The target is a VOC domain-containing protein from Actinomycetes.

Target sequence: MSIATLRGVTLDCADPRALARFYQELTGMQLGYDSDEFVALTDGSGCDLGFQRVDGYRAPQWPGQDVPQQMHLDLRVADLDAAEKSALGCGAVRPDHQPGGDRWRVLLDPAGHPFCLVTG

Starting antibody Fv, numbered sequentially along each chain: VH: QVQLVQSGAEVKKPGASVKVSCKAFGYDFTWFWIHWVRQAPGQGLEWVGWISPVIGKTNYAQKFQGRVTMTRDTSISTAYMELSRLRSDDTAVYYCARPGGRGEALAIWGQGTMVTVSS VL: DIQMTQSPSSVSASVGDRVTIACRASESISNYLNWYQQRPGKAPQLLIYAADNLASGVPSRFSGSGSGTDFTLTINSLQPEDFATYYCQQDRGLTYTFGGGTKLEIK

The predicted pose of the binder on its target:
């Protein structure tokens, strides 16, 4: 019997509501908690996405280790090309470095966090 | 003031369809799922399903699969529930509701829409 | 689907009494259990969320307890305005289920 279950993942950012909106548009999750310092999205699965305000926020510089990524999310999608197009329309950026070839895509969210679009 | 306002009462014949609306006021409509709950006269509450307004994703109770369609129009902050192939036992008050913003359950309810199915 | 069983289906009590209403889930729902009050002719109102949290504006004579499969709503010092039907409801996961309701009648 484990002593814990995964409750959520929290991303640092300058503007929690703006970053939460980006991920809401990609995932359809709903607002589960709202404040100036912290916002959470939920879909009832038991694993929330959290967004923590950090004063003096510094975005990751991916790829590389000068300002390393904190962690990254993997988002399951049906079609990499369609999903990338939609994410770019929501404010994502596609970096030139793409280690996944045709198997996954790396994008940057509006706070500069890398995340992956994956199938399967 | 946060509120949900529903369309007026409907009378339908068996076999017809009904579409009930739920207009949101006082908050950003796209932040919260809209749930639909019905109540037949003298009976308990029955969950019908939810819709995510931001992307239109839906989830329906198994009993209503194939007969219910939930939609929304974000430009007018309105959710809709359409129930087709109506039967007399679909006579009920239909409510829309949304969760509260701090982990609360269904904290905000519409006033209800009476749908009567009579032959 | 998770089934919710309420008991009793109705109860008669006097002003000032303590009343308890039980709700049982067919499988563990942790603390994902809510209570609603519905007065005749009105929409339901949230009373308790996450098993034991009082919703805004709800009098302190209402309380909830339980976790897992067995839950209780308690009304201390029953008032005339508490004549209503009470529903439990689970929100574990993506589908929701209501209990059958408990009608509280004031003697």
């Amino acid at each position: 019997m484990s002593i814990a279950t995964l409750r959520g993942v929290t991303l640092d950012c300058a503007d929690p509501r703006a970053l939460a909106r980006f991920y809401q548009e990609l995932t359809g999750m709903q607002l589960g908690y709202d404040s100036d310092e912290f916002v959470a999205l939920t879909d009832g699965s038991g694993c929330d996405l959290g967004f923590q305000r950090v004063d003096g926020y510094r975005a990751p510089q991916w790829p590389g280790q000068d300002v390393p990524q904190q962690m990254h999310l993997d988002l399951r999608v049906a079609d990499l090309d369609a999903a990338e197009k939609s994410a770019l329309g929501c404010g994502a950026v596609r970096p030139d470095h793409q280690p996944g070839g045709d198997r996954w895509r790396v994008l940057l969210d509006p706070a500069g966090h890398p995340f992956c679009l994956v199938t399967g | 003031q946060v509120q949900l306002v529903q369309s007026g009462a409907e009378v339908k014949k068996p076999g017809a369809s009904v579409k009930v609306s739920c207009k949101a006021f006082g908050y950003d409509f796209t932040w919260f799922w809209i749930h639909w709950v019905r109540q037949a006269p003298g009976q308990g509450l029955e969950w019908v399903g939810w819709i995510s307004p931001v992307i239109g994703k839906t989830n329906y109770a198994q009993k209503f699969q194939g007969r219910v369609t939930m939609t929304r129009d974000t430009s007018i902050s309105t959710a809709y529930m359409e129930l087709s192939r109506l039967r007399s036992d679909d006579t009920a008050v239909y409510y829309c509701a949304r969760p509260g913003g701090r982990g609360e359950a269904l904290a905000i309810w519409g006033q209800g829409t009476m749908v009567t199915v009579s032959s | 689907d998770i089934q919710m069983t309420q008991s009793p289906s109705s109860v008669s009590a006097s002003v000032g009494d303590r009343v308890t209403i039980a709700c049982r889930a067919s499988e563990s729902i942790s603390n994902y259990l809510n209570w609603y009050q519905q007065r005749p002719g009105k929409a339901p109102q949230l009373l308790i969320y996450a098993a034991d949290n009082l919703a805004s504006g709800v009098p302190s004579r209402f309380s909830g307890s339980g976790s897992g499969t067995d839950f209780t709503l308690t009304i201390n010092s029953l008032q005339p305005e508490d004549f209503a039907t009470y529903y439990c409801q689970q929100d574990r996961g993506l589908t929701y289920t209501f209990g059958g309701g408990t009608k509280l009648e004031i003697k």

All structures and effects described here are predictions, and none rests on a measurement.

The first design carries heavy D28E in CDR-H1, where the aspartate forms a salt bridge with target R21. The predicted effect on affinity is detrimental, so the starting antibody remains the reference, the best design so far. The variant cannot be placed reliably on the target. Glutamate keeps the charge, which suggests that side-chain length matters too.

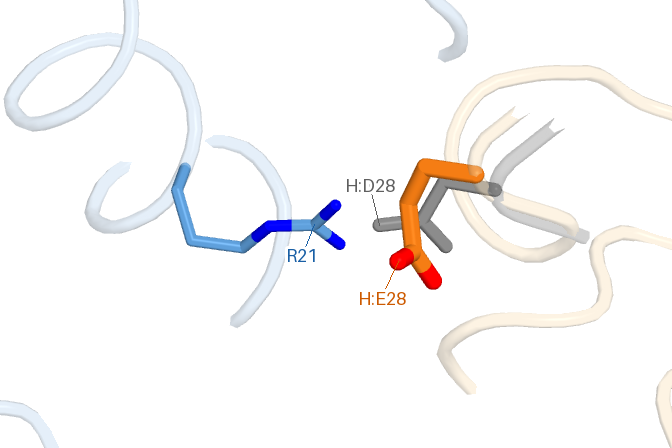
Heavy D28E beside target R21, with the old side chain gray, the new one orange and the target blue. Each close-up shows one of several predicted models, with close polar atoms joined by dashes; the text goes by what most predictions agree on, which may be fewer bonds.

Heavy W33F/V54G/I55S/G103E spans all three heavy-chain loops. Heavy W33 hydrogen-bonds to target G28 and Q30 and rests against Q30 and D43. Heavy V54 contacts target Q24 and E25, heavy I55 covers target G28, and heavy G103 pairs backbones with target G32. This design should bind far less avidly than the reference. Its binding mode is uncertain, and the four effects cannot be separated here.

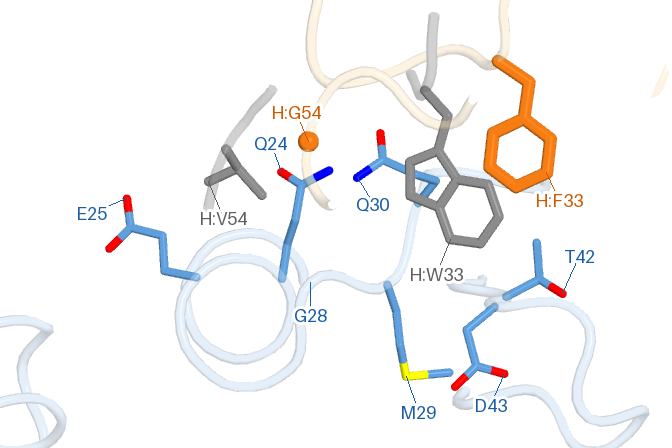
Heavy W33F/V54G with target Q24, E25, G28, Q30 and D43.

Heavy R102I replaces a CDR-H3 arginine lying against target Y33. The binder's hold is predicted to be looser. No dependable contacts emerge to explain this, although a β-branched, hydrophobic residue may suit the loop poorly.

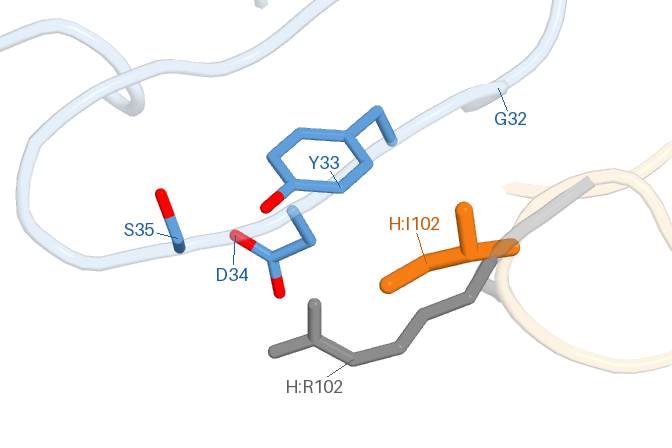
Heavy R102I near target G32, Y33, D34 and S35.

Heavy S52Y alters a CDR-H2 serine that hydrogen-bonds to the backbone of target G28. Once it is introduced, the modeled interaction weakens greatly. The complex is poorly defined, but a phenol ring is probably too bulky for so close an approach to the target backbone.

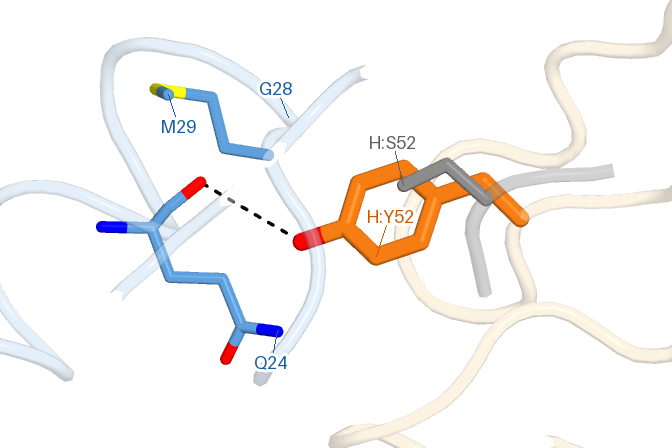
Heavy S52Y with target Q24, G28 and M29.

Heavy D28Q/W31H/R102I is combined with light G93Y. Heavy D28 and R102 contact target R21 and Y33, respectively. Heavy W31 nestles among target A20, R21, Q24 and L31, its backbone bonding to the last two, while light G93 pairs backbones with target G44. Predicted binding goes down sharply. No reliable pose results; losing both a charge and a broad aromatic surface may contribute.

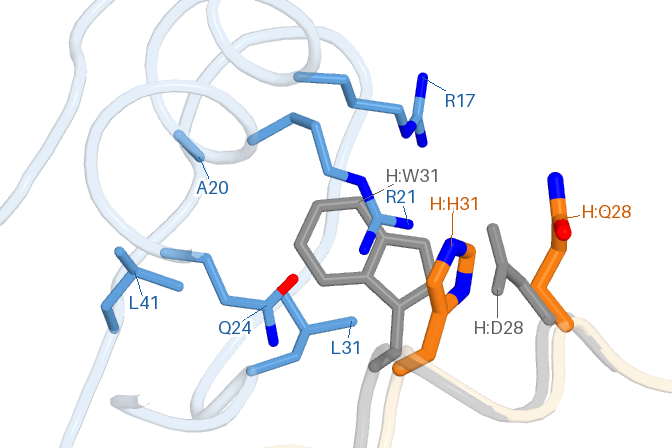
Heavy D28Q/W31H, laid onto the reference pose, with target A20, R21, Q24 and L31.

Heavy W33F alone removes the CDR-H1 indole that bonds to the backbone of target G28 and lies against target Q30 and D43. As modeled, it appears to impair binding severely. The new contacts are uncertain, but phenylalanine's smaller ring and lack of an NH donor offer a likely reason.

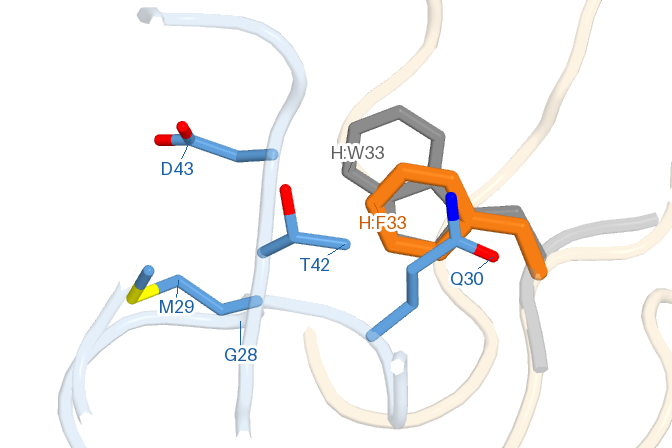
Heavy W33F with target G28, Q30 and D43.

Heavy T30L changes a CDR-H1 threonine that hydrogen-bonds to target R21 and, through its backbone, to target Q24. The predicted effect on affinity is beneficial, and this design becomes the reference. Leucine keeps the backbone bond and leans on target R21, whose aliphatic stem may be better served by a nonpolar neighbor.

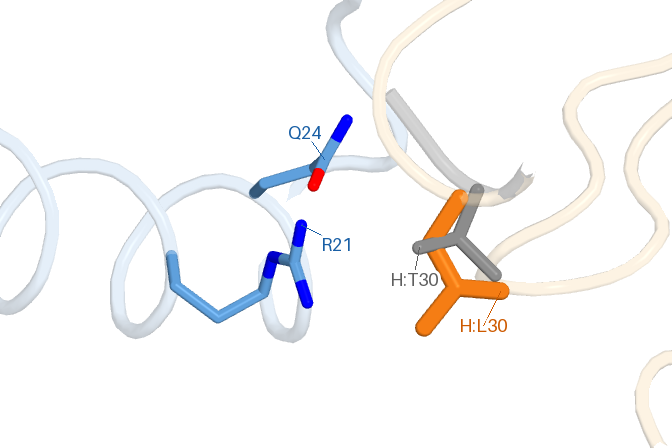
Heavy T30L with target R21 and Q24.

The next design joins heavy F32E/S52R/R102L with light L94I. Heavy F32 contacts target L31, heavy S52 bonds to target G28, and light L94 grazes target D43. In the current reference, heavy R102 both touches and hydrogen-bonds to target Y33, and also bonds to the target D34 backbone. The variant should bind far less avidly. It has no well-defined pose, perhaps because charges are hard to accommodate beside target L31 and G28.

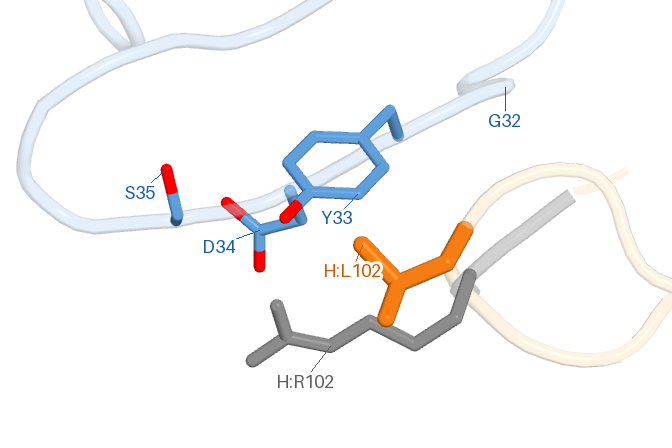
Heavy R102L, laid onto the reference pose, near target Y33 and D34.

Heavy W33F/P99Y/G101F with light R92F revisits the tryptophan beside target G28, Q30 and D43. Heavy P99 and light R92 only brush target Q30 and G44, respectively, and heavy G101 pairs backbones with target D34. The expected hold is much looser. The geometry is unresolved, but heavy W33F, damaging on its own, could account for the loss.

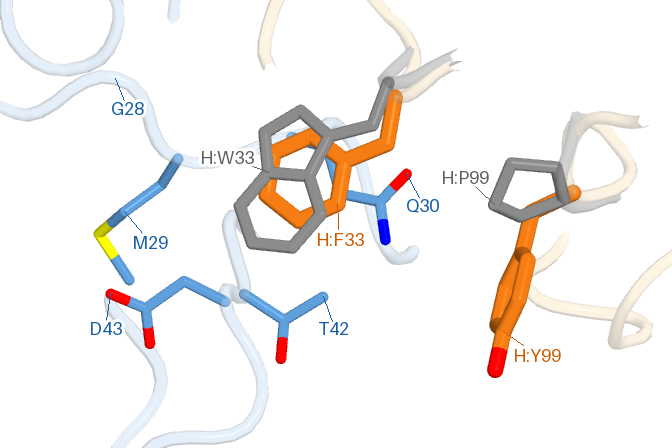
Heavy W33F/P99Y with target G28, Q30 and D43.

Heavy P99R replaces the CDR-H3 proline that scarcely reaches target Q30. With it in place, the computed interaction strengthens, and the mutation joins heavy T30L in the reference. Arginine lies against target Q30, so its length probably turns a marginal contact into a useful one.

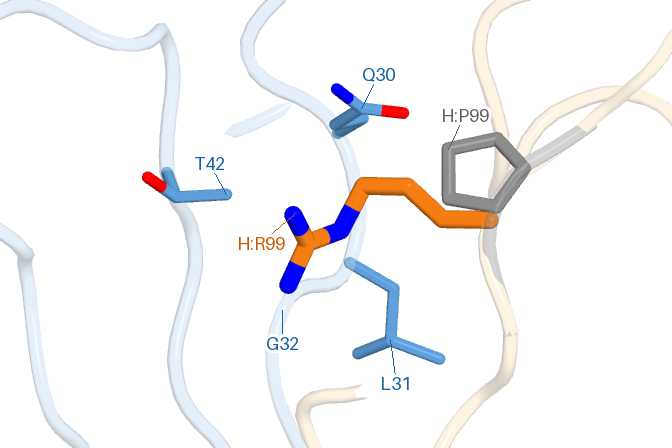
Heavy P99R with target Q30, L31, G32 and T42.

Light L94V shortens the CDR-L3 residue that grazes target D43. Predicted binding stays about the same, and the reference is unchanged. Valine makes an equally faint contact, suggesting that neither side chain contributes much.

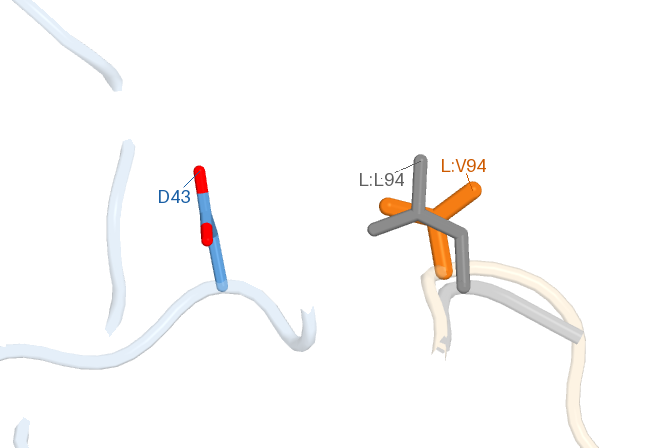
Light L94V beside target D43.

Heavy F32I/I55N/R102G comes together with light L94V. Beforehand, heavy F32 contacts target L31, heavy I55 covers target G28, heavy R102 engages target Y33 and D34, and light L94 skims target D43. The modeled combination appears to enhance binding, and all four mutations enter the reference. Heavy I32 and light V94 preserve the earlier contacts, while heavy N55 hydrogen-bonds to the backbone of target E25. Heavy S52 now also sits against target G28, and heavy R99 bonds to the target L31 backbone. Heavy G102 has no stable contact, and heavy G101 and G103 lose their backbone bonds to target D34 and G32. The new contacts may outweigh those lost, but no single mutation can be credited.

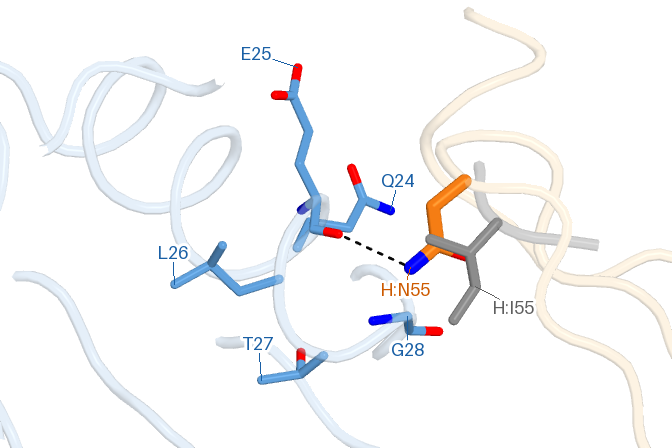
Heavy I55N with target Q24 through G28.

Heavy D28W puts an indole in place of the carboxylate paired with target R21. The predicted effect on affinity is strongly detrimental. Tryptophan lies against target R21, but heavy L30 no longer does, and heavy N55 and K57 lose their bonds to the backbone of target E25 and T27. Bulk seems a poor substitute for the salt bridge and may also shift CDR-H2.

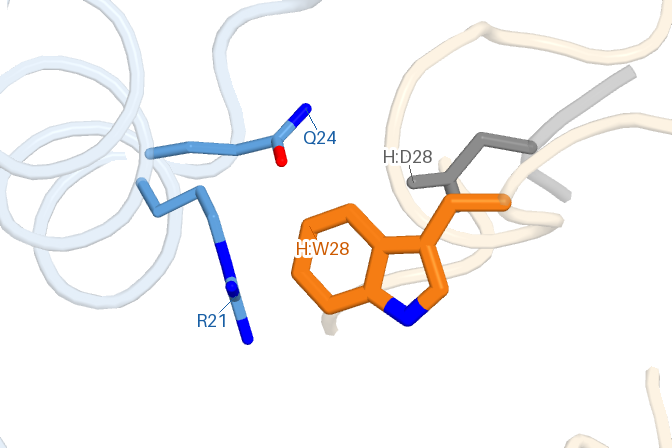
Heavy D28W with target R21 and Q24.

Heavy L30H/W31Y/I32L with light G93L alters the CDR-H1 stretch covering target A20, R21, Q24 and L31, plus the glycine bonded to target G44. This design should bind far less avidly than the reference. No trustworthy pose is available to show which mutation is responsible.

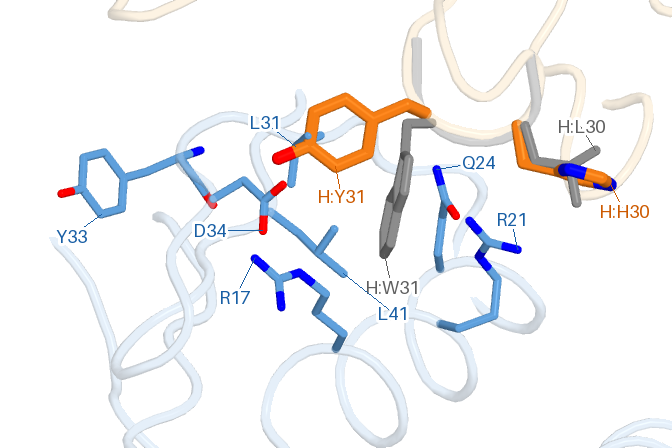
Heavy L30H/W31Y, laid onto the reference pose, with target R21, Q24 and L31.

Heavy R99F replaces the arginine that contacts target Q30 and bonds to the target L31 backbone. The predicted hold is much looser. Phenylalanine only brushes target Q30, as proline did, and its ring cannot donate a hydrogen bond. The site seems to need reach and a polar tip.

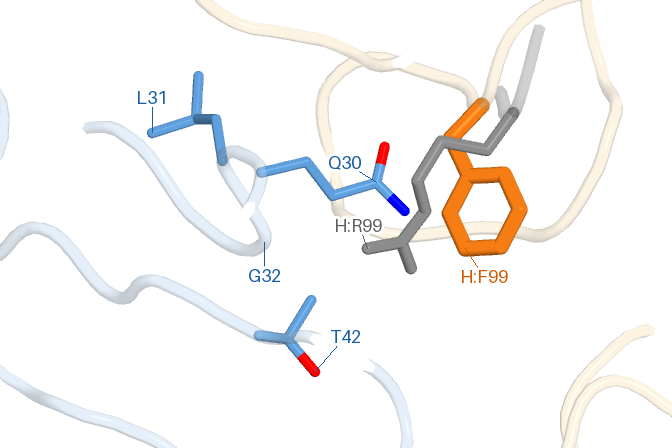
Heavy R99F with target Q30, L31, G32 and T42.

Heavy W31Y alone exchanges the ring set among target A20, R21, Q24 and L31. Once it is introduced, the modeled interaction weakens greatly. The variant's placement is uncertain, but tyrosine is probably too small to span this surface as tryptophan does.

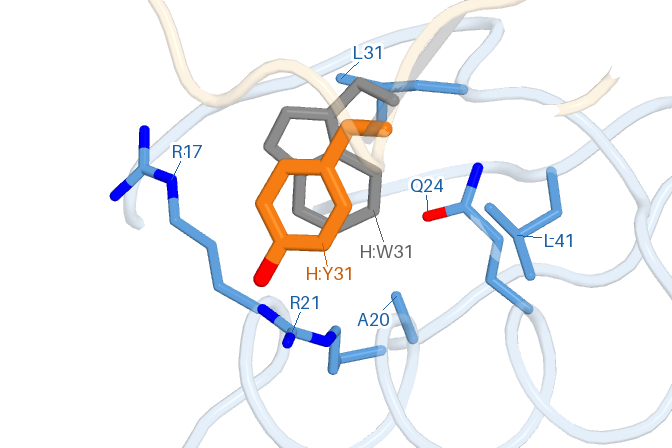
Heavy W31Y with target A20, R21, Q24 and L31.

Heavy W31Y/W33Y/K57H with light Y32Q changes both CDR-H1 tryptophans, whose partners include target R21, Q24, Q30 and L31. Heavy K57 bonds to the target T27 backbone, and light Y32 just reaches target G46. Predicted binding goes down steeply. No clear pose emerges, and heavy W31Y alone could explain the drop, leaving the other effects unknown.

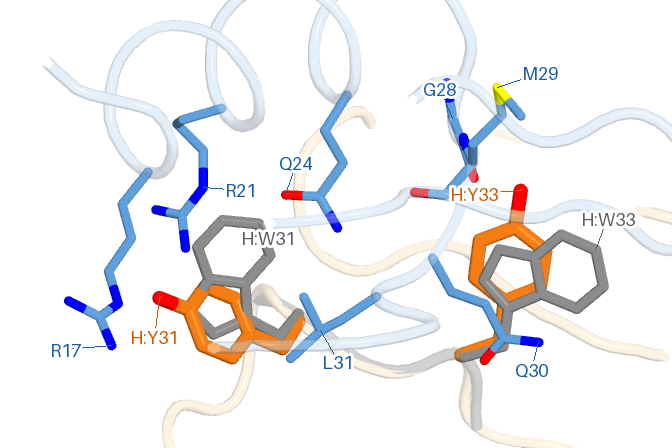
Heavy W31Y/W33Y, laid onto the reference pose, with target R21, Q24, G28, Q30 and L31.

The best design overall carries heavy T30L/F32I/I55N/P99R/R102G and light L94V. Its interface is modeled with confidence, and it is predicted to bind far better than the starting antibody.

Final sequence: VH: QVQLVQSGAEVKKPGASVKVSCKAFGYDFLWIWIHWVRQAPGQGLEWVGWISPVNGKTNYAQKFQGRVTMTRDTSISTAYMELSRLRSDDTAVYYCARRGGGGEALAIWGQGTMVTVSS VL: DIQMTQSPSSVSASVGDRVTIACRASESISNYLNWYQQRPGKAPQLLIYAADNLASGVPSRFSGSGSGTDFTLTINSLQPEDFATYYCQQDRGVTYTFGGGTKLEIK

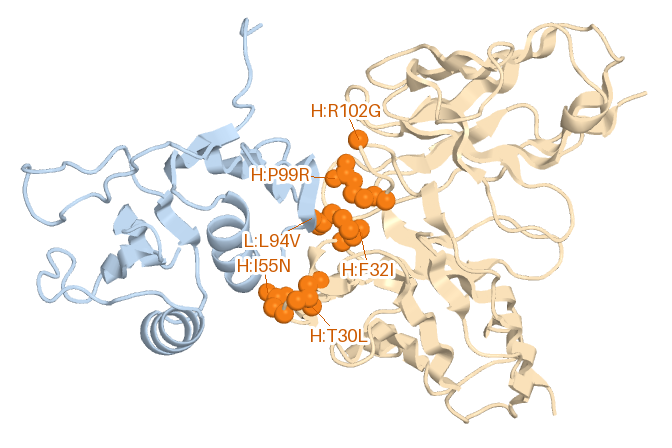
The final complex, with the target pale blue, the binder pale orange and side chains that differ from the start as orange spheres.

The predictions favor a binder that uses its heavy chain to cover target A20 through L31. Tryptophans at heavy 31 and 33 anchor the interface, while aspartate at heavy 28 and leucine at heavy 30 meet target R21 through charge and packing. Heavy 32 supplies a hydrophobic partner for target L31. Hydrogen bonds to the target backbone come from a small serine at heavy 52 and a long arginine at heavy 99. Heavy N55, heavy K57 and light G93 add more, though none is tested alone. Light 94 accepts leucine or valine, and contacts with target Y33 and D34 appear dispensable in the final combination. The predictions argue against smaller rings at heavy 31 or 33, glutamate or tryptophan at heavy 28, bulk at heavy 52, phenylalanine at heavy 99 and isoleucine at heavy 102.